# Editing a nanobody against antibiotic biosynthesis monooxygenase

Our target was antibiotic biosynthesis monooxygenase from an Actinomycetota bacterium.

Target sequence: MAYFVFVRFKVRPGTINSFLPELEKAAKSTRTEVGCLQYEYAIDAADENAVILFEKYVDLAAFEVHRSMDYLKSFRSAVSELFDGEPLIIRGAQ

Starting nanobody, numbered sequentially along the chain: QVQLVESGGGLVQPGGSLRLSCAASGSNSSLSARGWYRQAPGKQRELVAHIFNPRRIYYADSVKGRFTISRDNAKNTVYLQMNSLKPEDTAVYYCNEEKVRLLGNFIISTWGDDSWGQGTQVTVSS

Predicted starting complex, target first:
Amino acid sequence: MAYFVFVRFKVRPGTINSFLPELEKAAKSTRTEVGCLQYEYAIDAADENAVILFEKYVDLAAFEVHRSMDYLKSFRSAVSELFDGEPLIIRGAQ
Amino acid sequence: QVQLVESGGGLVQPGGSLRLSCAASGSNSSLSARGWYRQAPGKQRELVAHIFNPRRIYYADSVKGRFTISRDNAKNTVYLQMNSLKPEDTAVYYCNEEKVRLLGNFIISTWGDDSWGQGTQVTVSS
């Protein structure tokens, strides 16, 4: 069963242009994962300091492989001080 | 913050059994997902089993029918009963706790809500 992940990042005012390049770097790496079907983001229409991310994986195991990648640790390290609150994650399968 | 301590690993022959335990201390929350992961040398860490409550349990295909995850909320402890062990089950086993809420079939959490144990070695060899 396909596994869906939705993430909402909230960043401090004035930091969006520092955040987006790091997210794109992580997205490029993630899209190379054999189990990643979709990985797309956009600025939240209701909040210029929020970024919404949609992810789709072949199954939960593929998502867990994704969560273990070193480039995600690098991404987290690069952007952790930019957050205005912890990112919200909603995930599950049909 | 929650501190997690695994125990019960060891050396066992193929076909044998082990029971892993993961005791949690610090935070007493029933709104958590507990899981067991494993990592063999040169491989990525993989999810083995995950439990929120008795009706919501996940097993990796490679362990279904052989492994059983359970939790004792009174002791803040999660167990992994591993039966019919095979050499390919050899790995360091880690327990994990993630604070979560449920919305239907979906899990809601925040990034960075995970806590991890130090790992316990399981070796299956004759």
């Amino acid at each position: 069963m396909a596994y869906f992940v939705f993430v909402r990042f909230k960043v401090r005012p004035g930091t969006i242009n520092s955040f987006l390049p790091e997210l794109e770097k992580a997205a490029k790496s993630t899209r190379t994962e054999v189990g990643c079907l979709q990985y797309e983001y956009a600025i939240d229409a209701a909040d210029e300091n929020a970024v919404i991310l949609f992810e789709k994986y072949v199954d939960l195991a593929a998502f867990e492989v994704h969560r273990s990648m070193d480039y995600l640790k690098s991404f987290r390290s690069a952007v952790s001080e930019l957050f205005d609150g912890e990112p919200l994650i909603i995930r599950g399968a049909q | 913050q929650v501190q997690l301590v695994e125990s019960g690993g060891g050396l066992v022959q193929p076909g044998g059994s082990l029971r892993l335990s993961c005791a949690a201390s610090g935070s007493n929350s029933s709104l958590s997902a507990r899981g067991w992961y494993r990592q063999a040398p040169g491989k990525q860490r993989e999810l083995v089993a995950h439990i929120f409550n008795p009706r919501r349990i996940y097993y990796a295909d490679s362990v279904k029918g052989r492994f059983t995850i359970s939790r004792d909320n009174a002791k803040n402890t999660v167990y992994l009963q591993m039966n019919s062990l095979k050499p390919e089950d050899t790995a360091v086993y880690y327990c994990n706790e993630e604070k979560v809420r449920l919305l239907g079939n979906f899990i809601i959490s925040t990034w960075g809500d995970d806590s991890w144990g130090q790992g316990t070695q399981v070796t299956v060899s004759s």

Every structure and binding effect here was computed, so take each as a plausible guess rather than a measurement.

## A33I

A33I, in the binder's CDR1, was expected to raise affinity for the target. The alanine had made no lasting contact, whereas isoleucine just reached the target's R91. Binder E98 also gained a salt bridge to target R67, so the benefit may have been partly indirect. This candidate became the reference, the design on which further edits were built and judged.

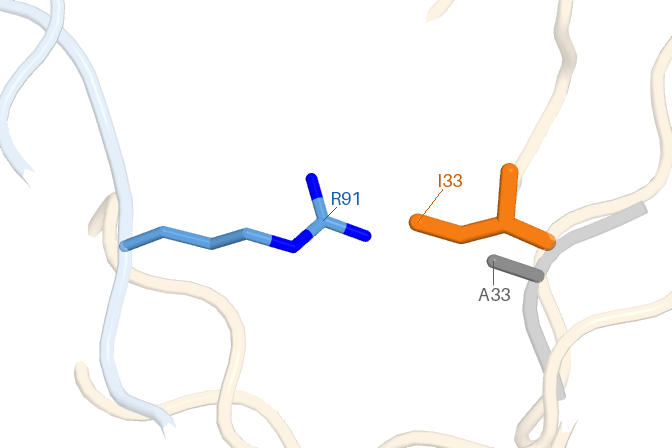
A33I beside target R91, with the old side chain in gray, the new one in orange and the target in blue. Only one of the repeated predictions is pictured each time, with dashes for its possible hydrogen bonds; the text counts only contacts that most of the models share.

## I108L

With I108L engineered into CDR3, the target was predicted to find the binder a looser partner. Leucine kept isoleucine's contact with target I90 and added L88, but binder F106 came away from target R91 and G92. Perhaps that loss outweighed the gains.

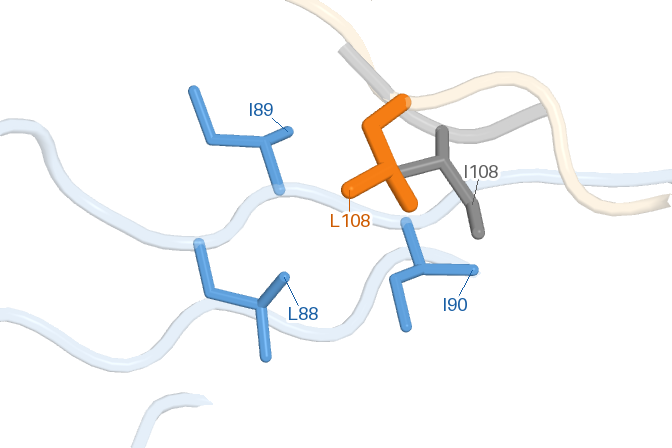
I108L with target L88, I89 and I90.

## F106P

Predicted affinity after F106P: reduced. This CDR3 phenylalanine had lain against target I90, R91 and G92, and proline no longer reached G92. Its small ring probably could not cover the surface as a broad aromatic ring did.

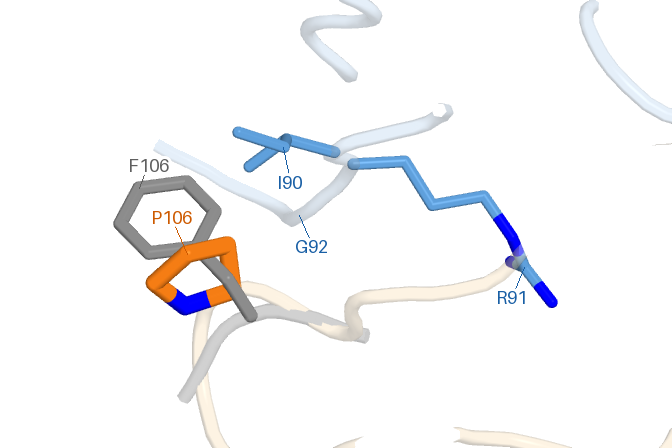
F106P with target I90, R91 and G92.

## W111Y

Introducing W111Y gave us no real shift in modelled binding. The CDR3 tryptophan had nestled among target F9, F75, R76, F83, P87 and I89, and tyrosine kept all but F75. A smaller aromatic apparently sufficed in this mostly hydrophobic patch, though the reference kept its tryptophan.

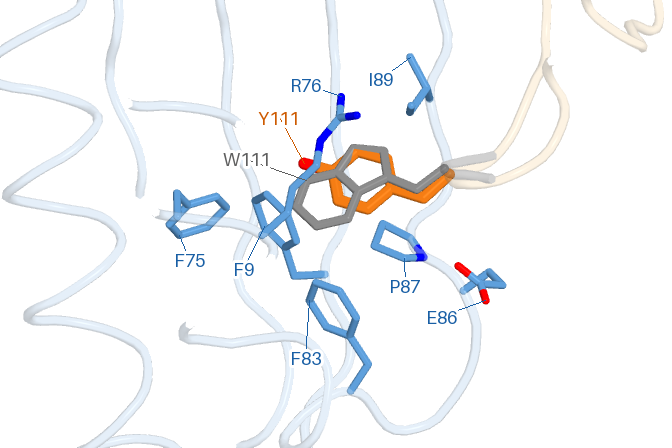
W111Y among target F9, F75, R76, F83, E86, P87 and I89.

## F106L

Once F106L was in the sequence, computed affinity was lower. Where phenylalanine had covered target I90 through G92, leucine only grazed I90, and neighbouring binder I107 lost its backbone hydrogen bond to target R91. Being hydrophobic, it seemed, was not enough here.

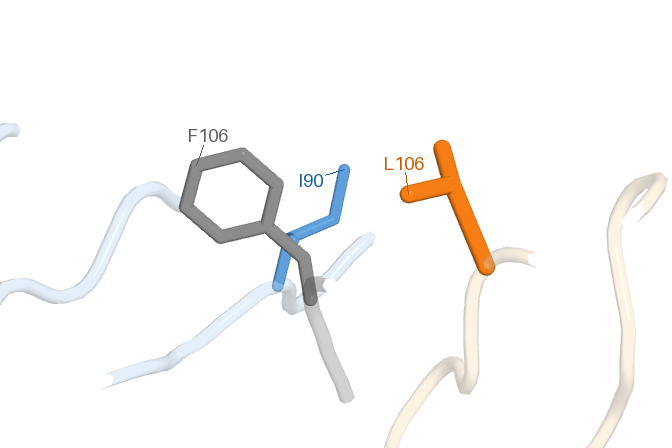
F106L near target I90, with the old binder superimposed on the new pose.

## N28T

N28T in the binder was expected to leave affinity intact. Neither side chain at this CDR1 position made sustained contact with the target, and the edit was not kept.

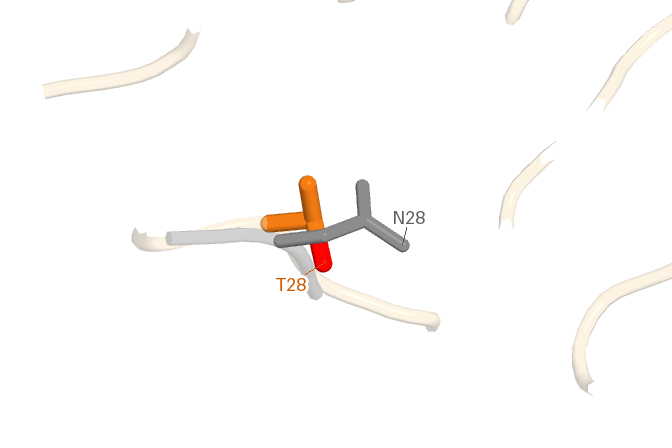
N28T, with no target residue near enough to draw.

## E98D

Engineering E98D into CDR3 made the binder a looser partner in the prediction. Like glutamate, aspartate formed salt bridges with target R67 and R91, but contacts shifted elsewhere, and binder W111 lost touch with target I89. The shorter side chain may have reached the arginines only by resettling the loop.

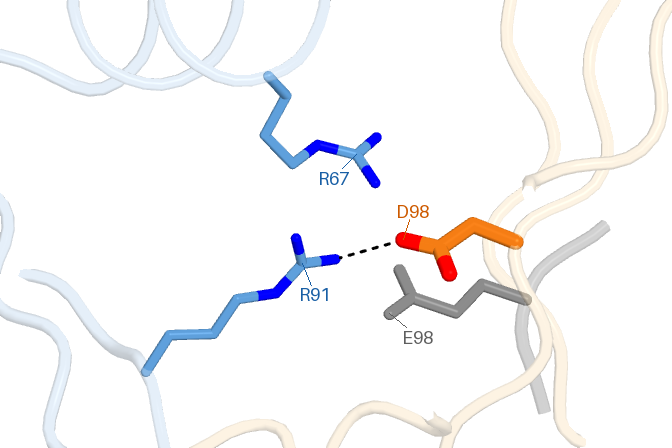
E98D with target R67 and R91.

## D114W

Modelled affinity after D114W: essentially unchanged. This CDR3 position gave up a salt bridge to target R67 and instead laid its new ring against R67 and R76. Aromatic rings often sit well on arginines, so the trade may have been about even. The reference kept aspartate.

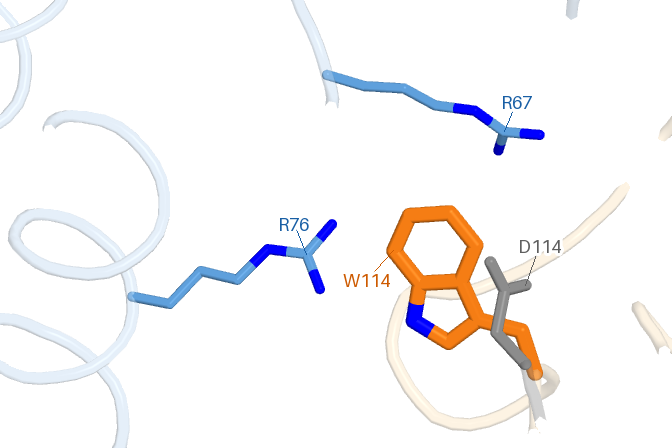
D114W with target R67 and R76.

## T110N

Introducing T110N left predicted binding about where it was. The CDR3 threonine had hydrogen-bonded to target E86, while asparagine merely brushed target E86 through I89. Binder D114 also lost its salt bridge, which suggested that neither interaction was essential. Threonine stayed.

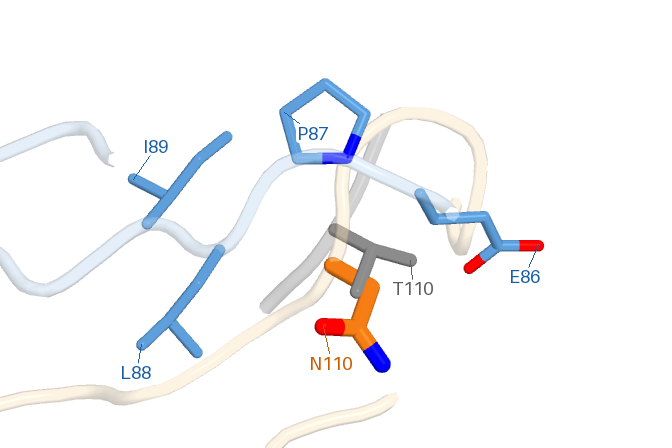
T110N alongside target E86, P87, L88 and I89.

## F106W

Once F106W was in place, predicted affinity was higher. Tryptophan held on to target I90, R91 and G92 and also reached F4, although binder D114 lost its salt bridge. Recall that proline and leucine had each covered less of this surface than phenylalanine. The target's strands appeared to reward a wide, flat ring. This candidate, carrying A33I+F106W, became the reference.

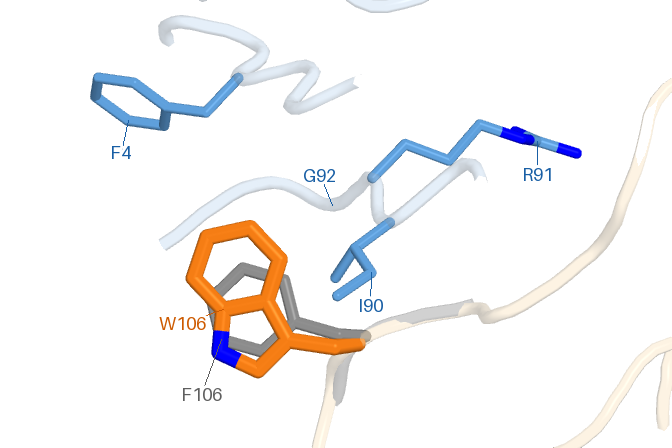
F106W with target F4, I90, R91 and G92.

## V100I

V100I in the binder's CDR3 was expected to lower affinity. Neither residue had a stable contact with the target, and although binder T110 slipped off target P87, the contacts did not really explain the result.

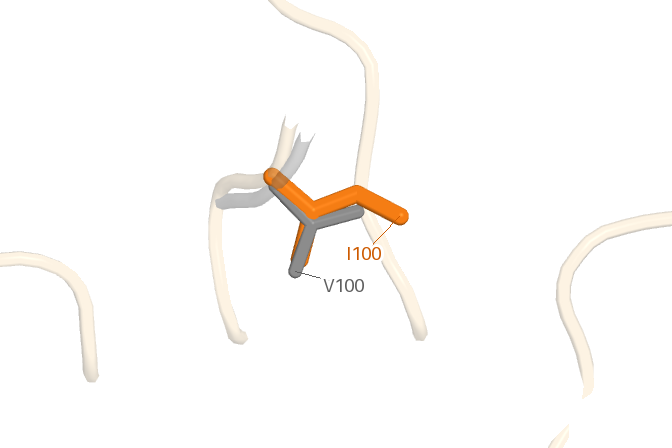
V100I, with no target residue within drawing range.

## W106D

With W106D built in, the target was predicted to find the binder a far looser partner. Aspartate kept none of tryptophan's contacts with target F4, I90, R91 and G92. As with leucine at this position, binder I107 also lost its backbone hydrogen bond to target R91. A small, charged side chain presumably offered little to this largely nonpolar patch, even with an arginine nearby.

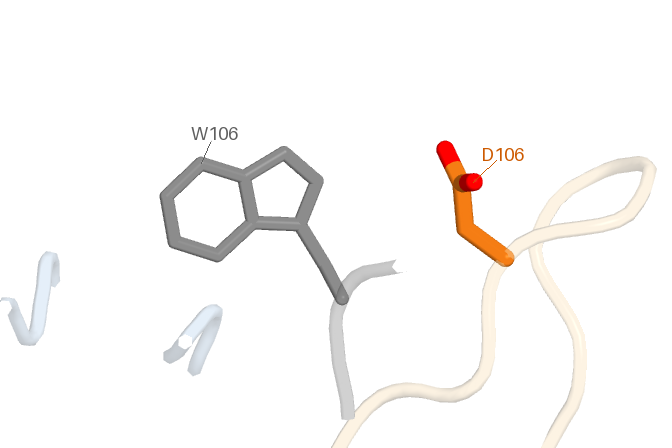
W106D, with the old binder overlaid on the new pose and no target residue close enough to show.

## E98R

Computed affinity after E98R: sharply reduced. Glutamate had paired with target R67 and R91, and now a positive charge sat close to both. The new arginine did lean against R91, but lost salt bridges and added repulsion most likely overwhelmed that contact.

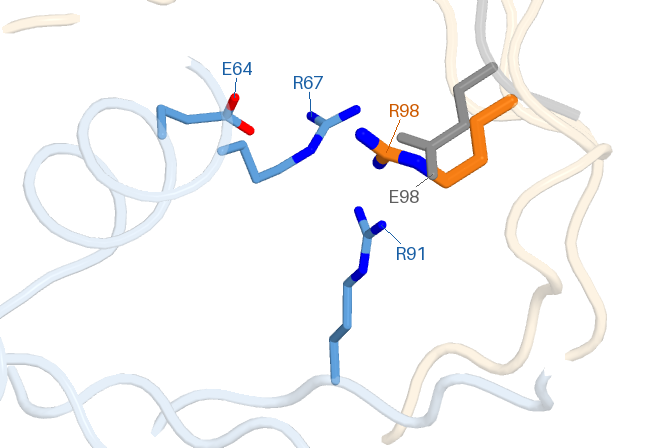
E98R with target E64, R67 and R91.

## T110D

Introducing T110D brought no clear shift in predicted binding. In this reference, threonine rested against target P87, while aspartate rested against E86 instead. Taken with the asparagine candidate, that pointed to a position tolerant of small polar residues. The reference stood.

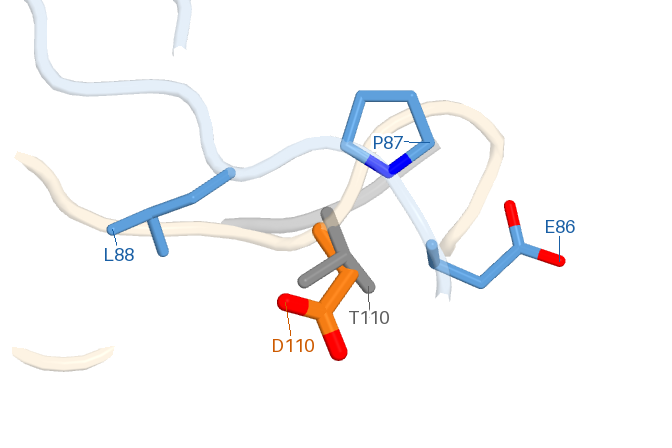
T110D alongside target E86, P87 and L88.

## S109V

Once S109V was in CDR3, modelled affinity was lower. Valine preserved serine's backbone hydrogen bond to target I89 and added packing against I89 and R91, while binder T110 left target P87. Notice that extra contact was no guarantee of improvement. Losing the hydroxyl may have mattered, but the contacts gave no clear cause.

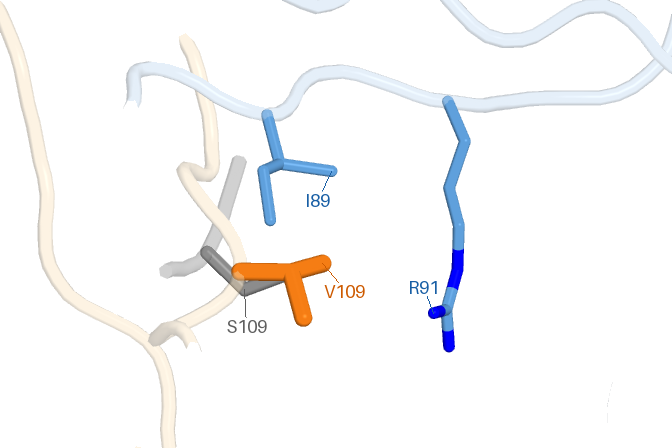
S109V with target I89 and R91.

## S109T

S109T in the binder was expected to leave affinity much the same. Threonine also kept the backbone bond and pressed against target I89. It has nearly valine's shape but retains a hydroxyl, so polarity seemed a likelier explanation than size for the difference between them. Serine stayed.

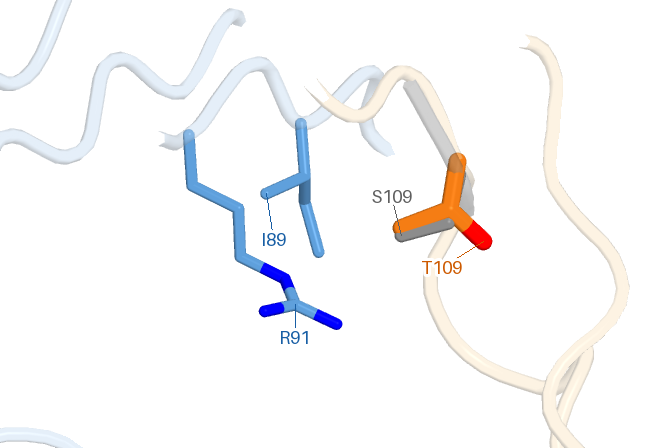
S109T with target I89 and R91.

## Y58F

Engineering Y58F into CDR2 was predicted to give the target a looser partner. Tyrosine had touched L60 on a target helix, and phenylalanine touched both L60 and A61. The tyrosine hydroxyl may have been useful, though the contacts did not show how.

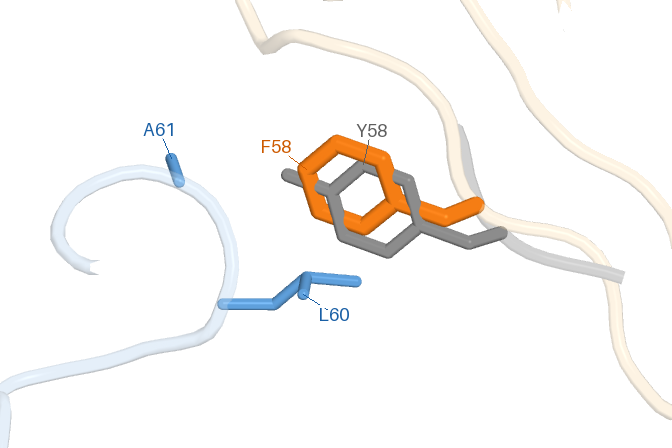
Y58F with target L60 and A61.

## F52I

Predicted affinity after F52I: improved. Neither residue at this CDR2 position engaged the target consistently, so the contacts offered no explanation, and an effect on the binder's own loops was only a possibility. The edit was kept.

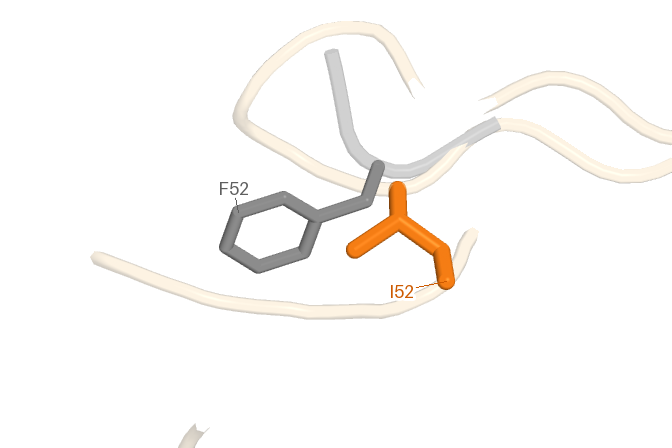
F52I, with no target residue near enough to appear.

## A33I+F52I+F106W

That brought us to the best design overall, A33I+F52I+F106W. It was predicted to bind far better than the starting nanobody, with a confidently modelled interface.

Final sequence: QVQLVESGGGLVQPGGSLRLSCAASGSNSSLSIRGWYRQAPGKQRELVAHIINPRRIYYADSVKGRFTISRDNAKNTVYLQMNSLKPEDTAVYYCNEEKVRLLGNWIISTWGDDSWGQGTQVTVSS

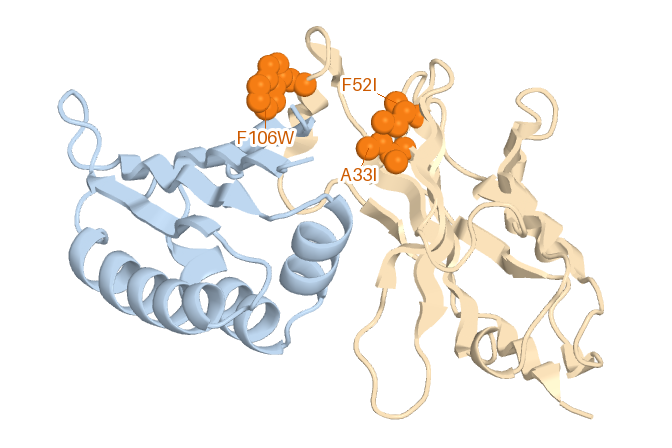
The whole final complex, with the target in pale blue, the binder in pale orange and the side chains changed by A33I+F52I+F106W as orange spheres.

So what did this target want? The predictions favored a CDR3 running along the target's strand, with backbone hydrogen bonds from binder I107 and S109 to target R91 and I89, and an aromatic at either end. At binder position 106, tryptophan did best, spanning target F4 and I90 through G92. At binder position 111, either tryptophan or tyrosine suited the patch around target F9 and F83.

They also favored glutamate at binder position 98, with the charge and length to meet target R67 and R91. In supporting roles, the binder did well with isoleucine at 33, 52 and 108, valine at 100, serine or threonine at 109, and tyrosine at 58. Its framework residues Y37, Q44 and L47 met the target helix bearing L60, E64 and S68, but were never edited. Binder positions 28, 110 and 114 tolerated what was tried.

Above all, the predictions argued against a positive charge at binder position 98 and against giving up the aromatic ring at 106, especially for aspartate. They also counselled care with edits that looked conservative: I108L, E98D, V100I and Y58F each lowered predicted affinity.